Reshaping a helical minibinder against ApaG

The surface that the binder covered on the bacterial protein ApaG was a stretch of beta sheet, bordered by loops and a short helical turn. It offered aromatic and aliphatic side chains, several histidines and a few charged groups. All structures and effects on binding described here were a prediction model's estimates, and none was measured.

Target sequence: MSAGVRVEVHVKPEYAEVHSDPGNRRYLFIYHVSIYNAGTVSVQLLSRYWQISDADGRVEEVQGDGVVGQQPVIAAGQAFYYHSFCVLETPVGCMQGSYRMSRPDDGEVFDVPIAAFTLAVPGSLN

Starting binder, 63 residues: MLVESLRRLAYYIFSGLGAEERRKAEEEFERFIRENAERLSDEELREAFFDFLERVQEKYMPF

Predicted structure:
């Protein structure tokens, strides 16, 4: 583990019912991300990796620089918040991944996992 | 009613972007509306909007 680094990632998805179109297999989800620096040194988000899967077994992988066009530096005790969206063809799916980050002080690079979370139309899992 | 609902959603989605990308995405949305809203049915416009979102995602907000 990198010295002085502790990063906590939380994601809350929501289903956008009004704007989804289930009859044409369009299920729109907005997901809200909180990246909290619980460590003692600054960290900078460099890139993200996502694996997105749906109920038909389709899997998509996405990797790229930053998030929402930014590579934020997150000071100790601070959080960075952003939101984005995901369109699935099924009412249930899953996202997981990681952020690649660095310590700006020395340039050490490390990965922070994003625990898998479910995207689901309310009631589709009951 | 659909146009206003789509505008509120699009601008909410774009509010997560940095200022320059937000401005560009909002301009693209307004162009999309000008080009499509009067000539398409509501059903057609909704599908065209999902195609629009896919393009915006590829440019500005890949996951």
């Amino acid at each position: 583990m990198s010295a002085g680094v502790r990063v906590e990632v939380h994601v809350k998805p929501e289903y956008a019912e009004v704007h989804s179109d289930p009859g044409n297999r369009r299920y729109l989800f907005i997901y809200h991300v909180s990246i909290y620096n619980a460590g003692t040194v600054s960290v900078q988000l460099l890139s993200r990796y996502w694996q997105i899967s749906d109920a038909d077994g389709r899997v998509e992988e996405v990797q790229g620089d930053g998030v929402v066009g930014q590579q934020p530096v997150i000071a100790a005790g601070q959080a960075f918040y952003y939101h984005s969206f995901c369109v699935l063809e099924t009412p249930v799916g899953c996202m997981q991944g990681s952020y690649r980050m660095s310590r700006p002080d020395d340039g050490e690079v490390f990965d922070v996992p994003i625990a898998a979370f479910t995207l689901a139309v309310p009631g589709s899992l009951n | 009613m659909l146009v206003e609902s789509l505008r509120r959603l699009a601008y909410y989605i774009f509010s997560g972007l940095g200022a320059e990308e937000r401005r560009k995405a909002e301009e693209e949305f307004e162009r999309f509306i000008r080009e499509n809203a009067e000539r398409l049915s509501d059903e057609e416009l909704r599908e065209a909007f999902f195609d629009f979102l896919e393009r915006v995602q590829e440019k500005y907000m890949p996951f």

In the starting model, the binder's first helix ran past target H19, I30 and H83. Its third helix faced target D21, R26 and F85, and its tail reached target W50 and I52. A script chose the swaps, and each variant was made from the current lead and compared with it.

L9I, in the first helix, rendered the binder stickier toward the target in the prediction. Leucine had rested against target H19 and L28, whereas isoleucine kept only H19. Nearby, binder Y12 traded its packing on target H83 for contact with I30 and a hydrogen bond to E14. The branched side chain may have seated the helix a little differently, though the contacts gave no clear reason for the gain. L9I was carried forward.

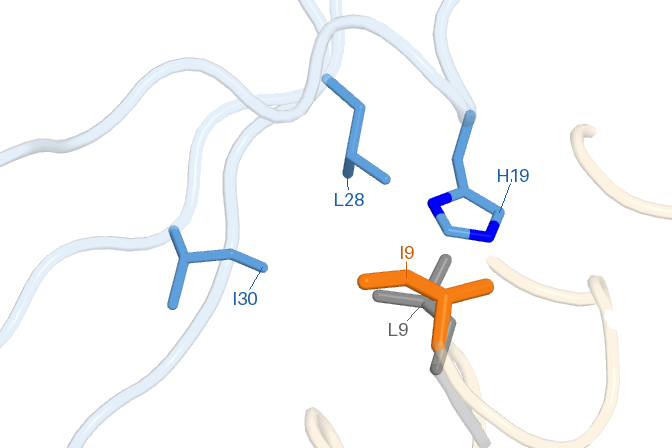
Binder swap L9I beside target H19, L28 and I30, with the old side chain in gray, the new one in orange and target residues in blue. Here and below, any dashes link polar atoms that lie close in one sampled model; the text counts only contacts that most of the models share.

Versus the current lead, the variant with I13S and F50W was probably a far weaker binder. I13, in the first helix, had covered target I30 and F85, and F50, in the third, had lain against target S20, R26 and V87. The model could not place the variant reliably. Serine gives up nonpolar surface and tryptophan needs more room, so either swap could have been responsible.

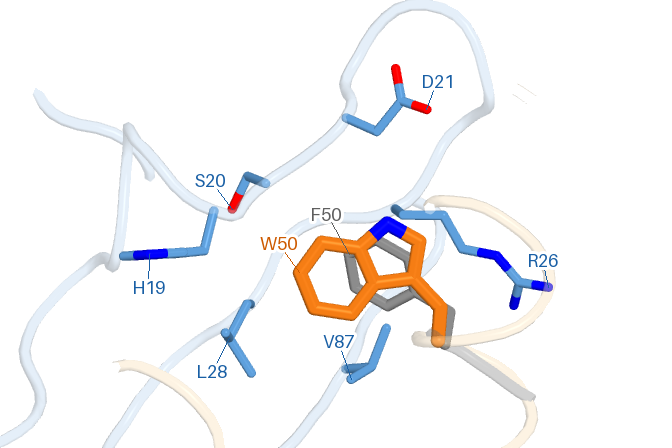
F50W laid onto the earlier design's pose, among target H19, S20, D21, R26, L28 and V87.

From what the model said, F50Y alone likely diminished binding a great deal. Tyrosine made hydrogen bonds to the backbone of target H19 and D21 and packed against D21 and R26, but lacked phenylalanine's contacts with S20 and V87. The added hydroxyl may have drawn the ring away from its nonpolar seat, at a cost the new bonds did not repay.

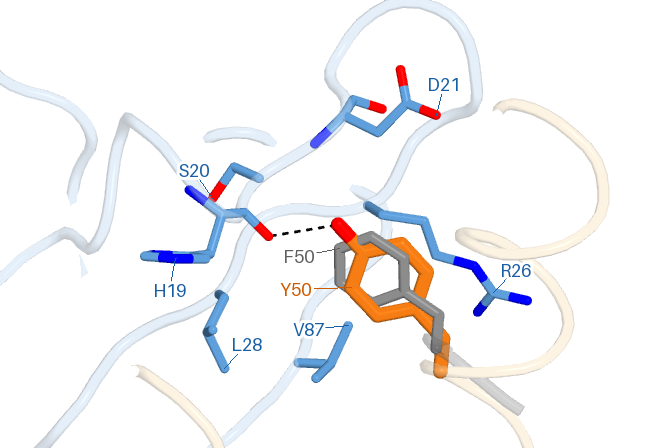
F50Y with target H19, S20, D21, R26, L28 and V87.

L53F and F63Y came together, and the predicted call was sharply reduced binding. In the third helix, F53 kept leucine's contact with target F85 and added L28. At the end of the tail, Y63 still touched target W50, I52, V62 and C86, but lost E60 and a backbone hydrogen bond to W50. Crowding at the first site or a hydroxyl in the greasy second site could have hurt, and the pairing left this open.

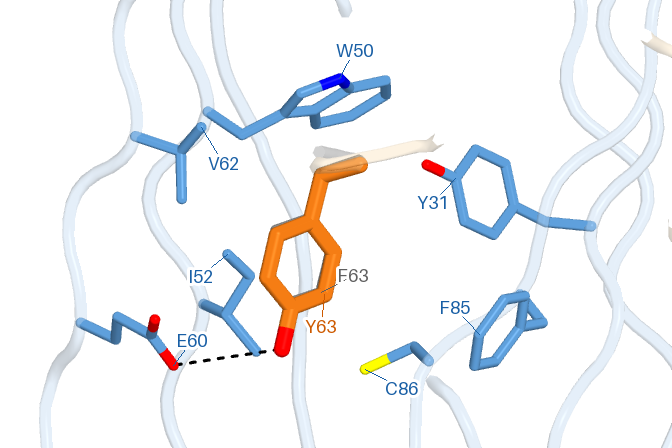
F63Y with target Y31, W50, I52, E60, V62, F85 and C86.

The binder with M61L was expected to hold the target much less avidly than the current lead. Methionine, in the tail, had stretched across target S84 and F85. Leucine made only a backbone hydrogen bond to target R48, and binder F63 came away from target W50 and I52. New contacts appeared at binder Y12 and G18, but the shorter, branched side chain seemed to have unseated the tail.

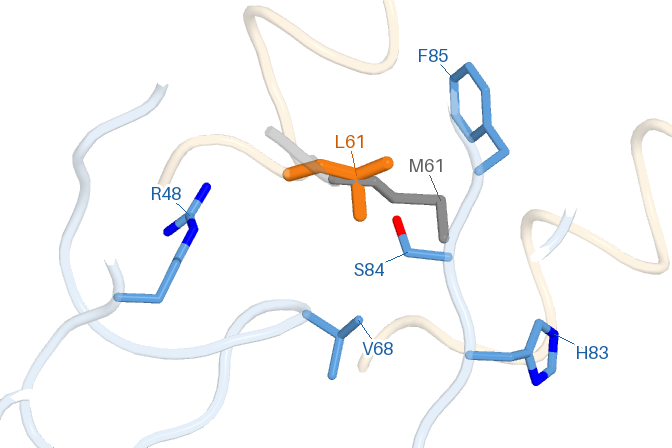
M61L near target R48, V68, H83, S84 and F85.

Per the model, binding after R46N moved steeply downward. This third-helix arginine had lain against target D21, which asparagine scarcely reached. No salt bridge had been evident, but a long, positive side chain plausibly suited the neighborhood of that aspartate better than a short, neutral one.

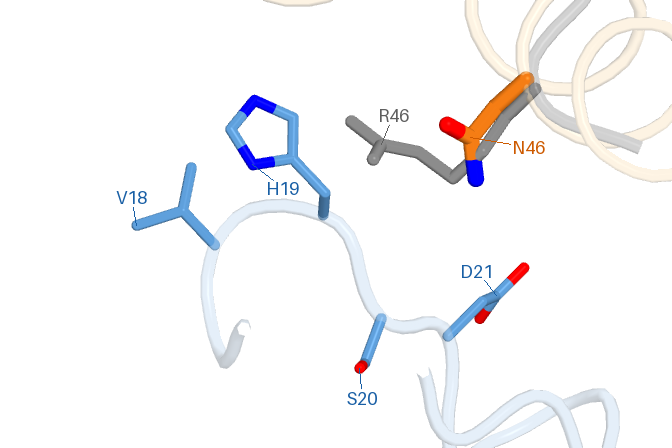
R46N beside target V18, H19, S20 and D21.

F63R left the binder less sticky toward the target in the model. Arginine formed a salt bridge with target E60 and still touched I52 and V62, while the backbone hydrogen bond shifted from W50 to R48. Packing against target W50 and C86 disappeared, as did the contact of binder L17 with target V68. The charge pair apparently could not replace a ring in this largely hydrophobic patch.

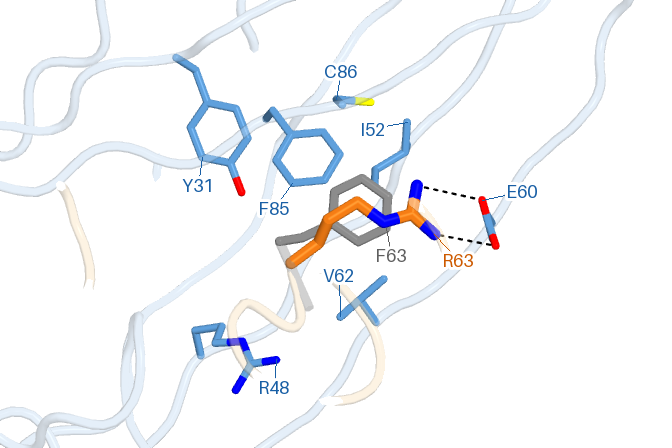
F63R with target Y31, R48, I52, E60, V62, F85 and C86.

Against the current lead, the S5N variant was probably the weaker binder. Serine, early in the first helix, had formed both a side-chain and a backbone hydrogen bond with target H19. Asparagine retained only the backbone one, and binder L17 again let go of target V68. The small hydroxyl presumably met the histidine at a distance that the longer amide could not match.

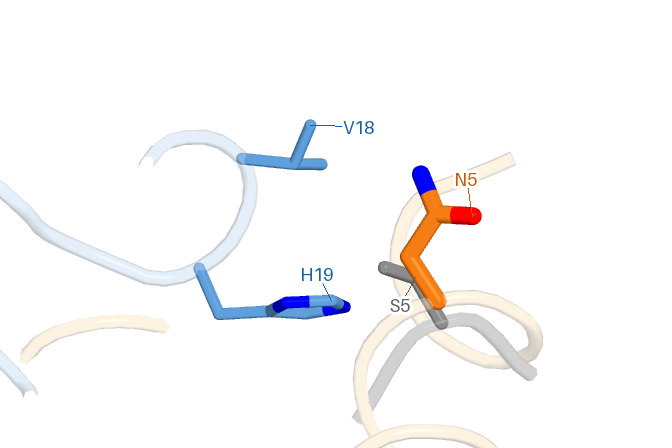
S5N next to target V18 and H19.

According to the model, F50N likely cut binding severely. With a small amide replacing the ring that had covered target S20, R26 and V87, no dependable complex emerged. Taken with the tyrosine result, this suggested that hydrogen-bonding ability was a poor substitute for nonpolar packing here.

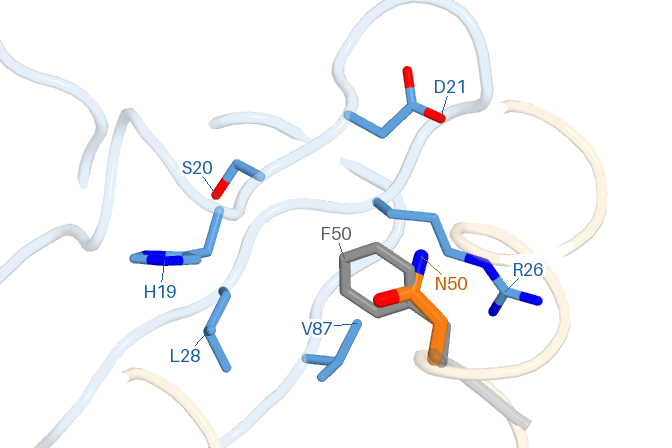
F50N laid onto the earlier design's pose, with target H19, S20, D21, R26, L28 and V87.

For G18F, the predicted call was essentially no change in binding. Glycine, in the loop after the first helix, had only grazed target V68 and Q70, and phenylalanine settled against Q70. A ring lying on a polar residue at the rim may have buried too little to matter. The swap was not kept.

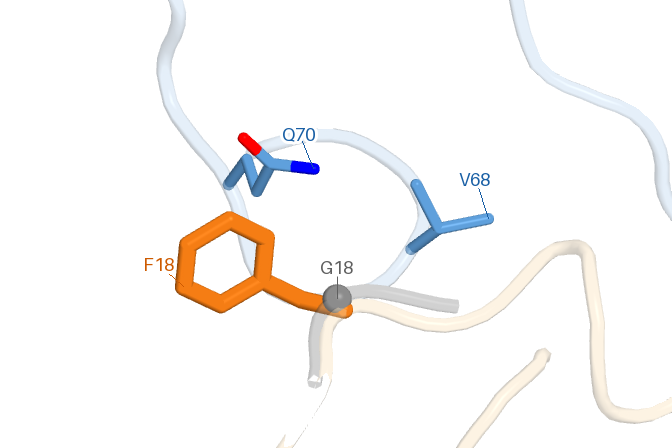
G18F beside target V68 and Q70.

With R46M and Q57Y, the binder was predicted to bind far less avidly than the current lead, and its position on the target became uncertain. Methionine removed the positive charge beside target D21. Tyrosine replaced a third-helix glutamine that had both packed against target F85 and hydrogen-bonded to its backbone. An amide is well suited to an exposed strand backbone, but the cost of losing it could not be separated from that of losing the arginine.

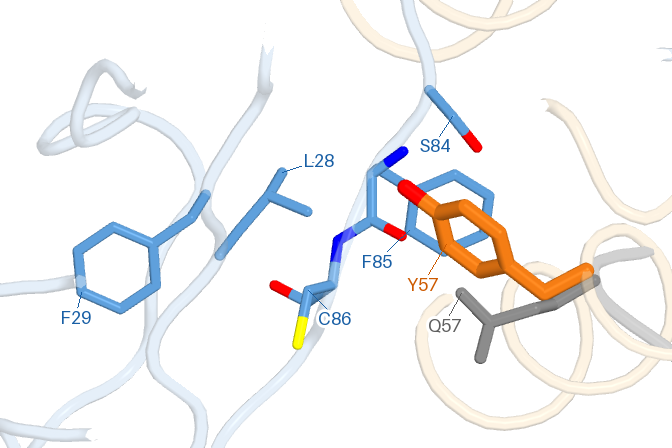
Q57Y laid onto the earlier design's pose, near target L28, F29, S84, F85 and C86.

Modelled binding after Y12M fell a long way. This first-helix tyrosine had hydrogen-bonded to target E14 and H32, packed against I30 and made a backbone hydrogen bond with H83. The methionine variant gave no trustworthy arrangement. A flexible thioether supplies neither a flat ring nor a hydroxyl, and either absence might have mattered.

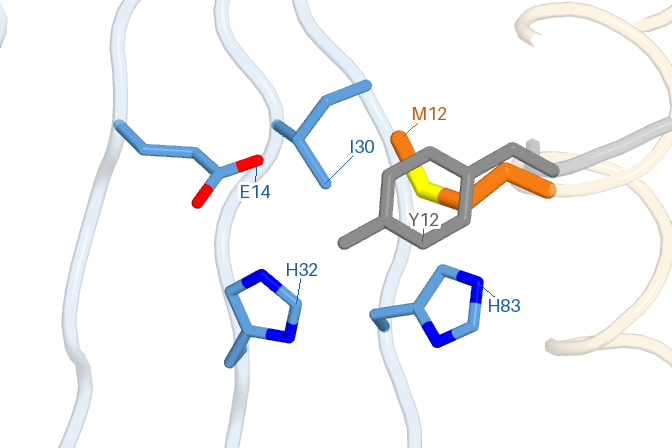
Y12M with target E14, I30, H32 and H83.

L53I made the binder much less sticky by the model's estimate. Leucine had pressed against target F85, and with isoleucine the complex could no longer be placed with confidence. The two are equal in size, so shape was the likely issue: isoleucine branches next to the backbone, which changes its reach and makes it less comfortable in a helix.

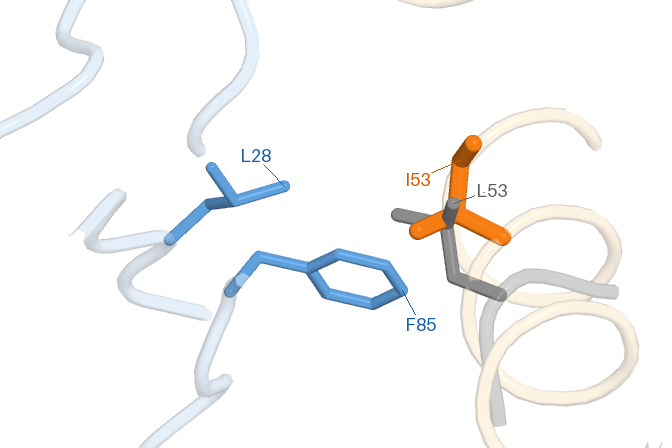
L53I beside target L28 and F85.

Compared with the current lead, the G16A variant was probably the stronger binder. Glycine, at the end of the first helix, had made a backbone hydrogen bond with target H83, and alanine packed against that residue instead. Binder Y12 also regained its packing on H83, while losing its hydrogen bonds to target E14 and H32. The methyl group may have filled a small gap and steadied the helix. G16A joined L9I in the lead.

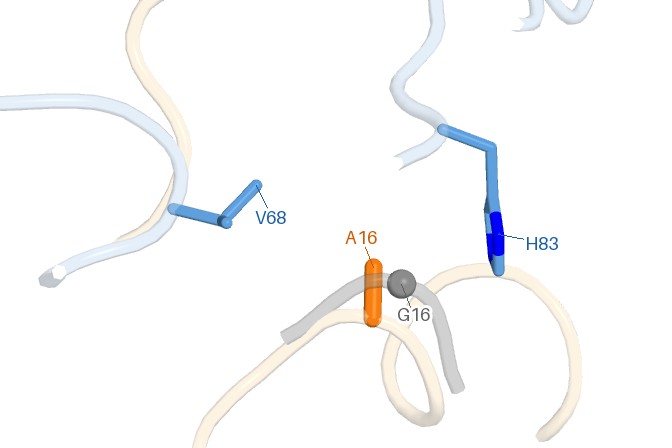
G16A next to target V68 and H83.

The model indicated that F50P likely diminished binding greatly, and it found no convincing placement for the variant. Proline removed the ring that had met target S20, R26 and V87. It also lacks the backbone NH needed within a helix, so it may have distorted the third helix as well.

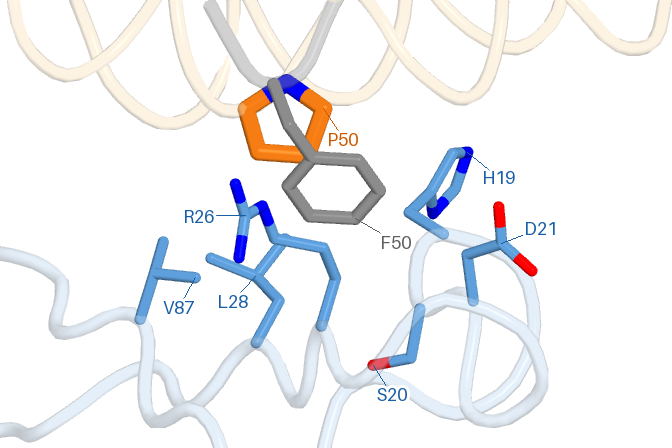
F50P laid onto the earlier design's pose, among target H19, S20, D21, R26, L28 and V87.

S15T and F63W together drew a predicted call of heavily reduced binding. In the first helix, threonine hydrogen-bonded to target H83, which serine had only brushed in this lead. Tryptophan kept target I52, V62 and C86, but lost the packing on W50 and the backbone hydrogen bonds to R48 and W50. Binder L17 also left target V68. An oversized ring displacing the tail was a plausible cause, although neither swap was tried alone.

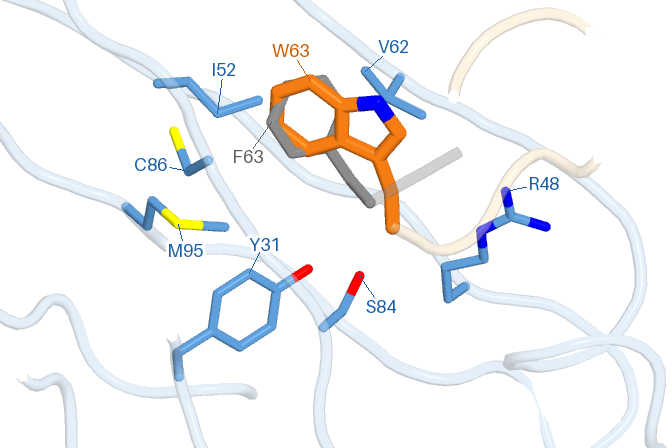
F63W with target Y31, R48, I52, V62, S84, C86 and M95.

The binder carrying G18P and E47A was expected to bind more avidly than the current lead. Where the loop glycine had hardly met target V68, proline packed against G69 and Q70. In the third helix, glutamate had formed a salt bridge with target R26 but also sat close to the like charge of D21, and alanine made only faint contact with D21 and N24. Binder D51 lost its own salt bridge to R26, while F50 gained target D21 and L28. A stiffer loop, relief of repulsion or both may have helped. The two swaps were carried forward together.

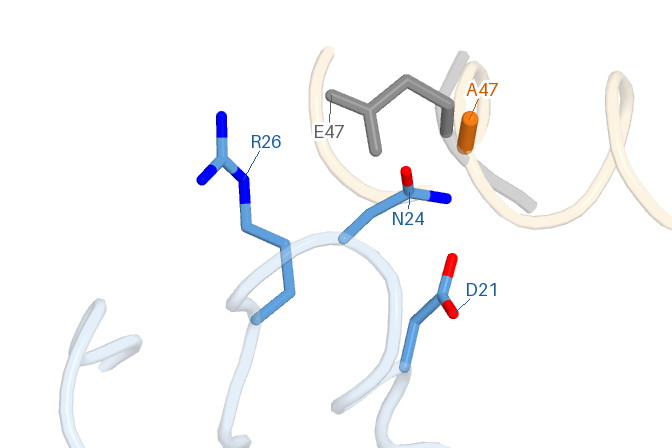
E47A near target D21, N24 and R26.

Per the model, binding after E21D and P62I moved neither up nor down. Binder E21, in the second helix, had skimmed target V68 and G69, and aspartate made no lasting contact. In the tail, proline's backbone hydrogen bond to target R48 gave way to one from isoleucine to S84. Isoleucine also took over the packing on target S84 and F85 from binder M61, which now made a backbone bond with V68. Binder F63 left target W50 and gained R48 and Y82. Gains and losses in the rearranged tail seemed to cancel, and the lead stayed as it was.

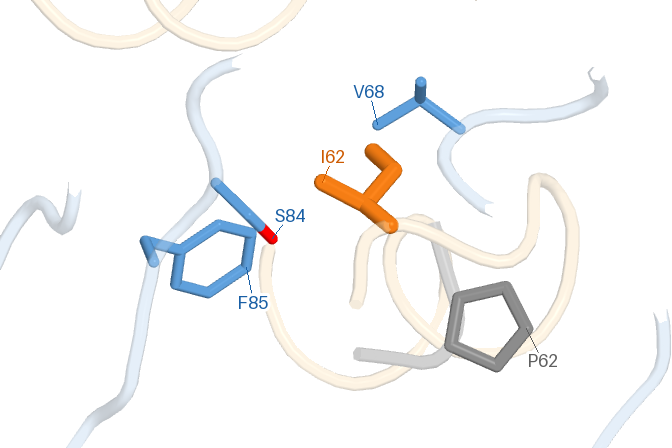
P62I, with the old binder laid onto the new pose, near target V68, S84 and F85.

I13L with P62D rendered the binder far less sticky in the prediction. Leucine touched target I30 and F85, just as isoleucine had. Aspartate lay against target R48 without a salt bridge and without proline's backbone hydrogen bond. Binder A16 gained target V68, but S15 lost a hydrogen bond to target H83, and F63 lost its packing on W50. A looser tail or a subtly poorer fit of the first helix was possible, though these contacts did not fully explain so large a drop.

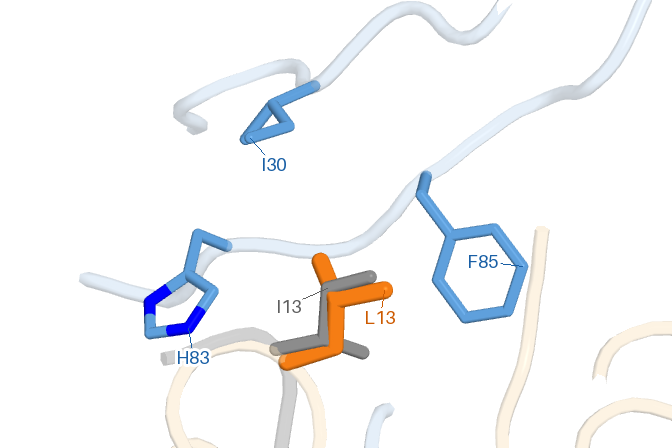
I13L beside target I30, H83 and F85.

The best design overall carried L9I, G16A, G18P and E47A. It was predicted to bind far better than the starting design, and its interface was modelled with confidence.

Final sequence: MLVESLRRIAYYIFSALPAEERRKAEEEFERFIRENAERLSDEELRAAFFDFLERVQEKYMPF

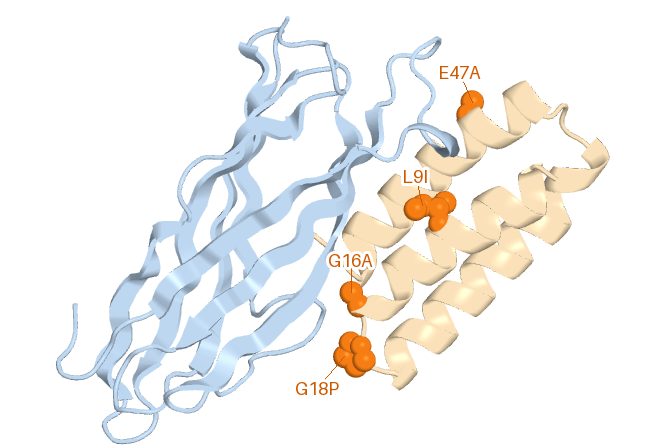
The whole final complex, with the target in pale blue, the binder in pale orange and side chains that differ from the start as orange spheres.

The predictions favored closely fitted nonpolar side chains at the heart of this interface. Binder position 50 did best as phenylalanine, lying among target S20, R26, L28 and V87, where tyrosine, asparagine and proline all fared badly. Target F85 was covered by binder I13, L53, Q57 and M61, and even the conservative swaps L53I and M61L were costly. In the tail, F63 suited the patch around target W50, I52, V62 and C86. Arginine was poorer there, and the larger rings appeared only in unfavorable pairs.

Around that core, the predictions favored serine at binder position 5 and isoleucine at 9 against target H19, tyrosine at 12 and alanine at 16 against target H83, and arginine at 46 beside target D21. Proline at 18 and alanine at 47 were favored as a pair, with the acid near target D21 gone. The main things to avoid were changing the shape of well-seated hydrophobic side chains and giving up their packing for a new hydrogen bond or salt bridge.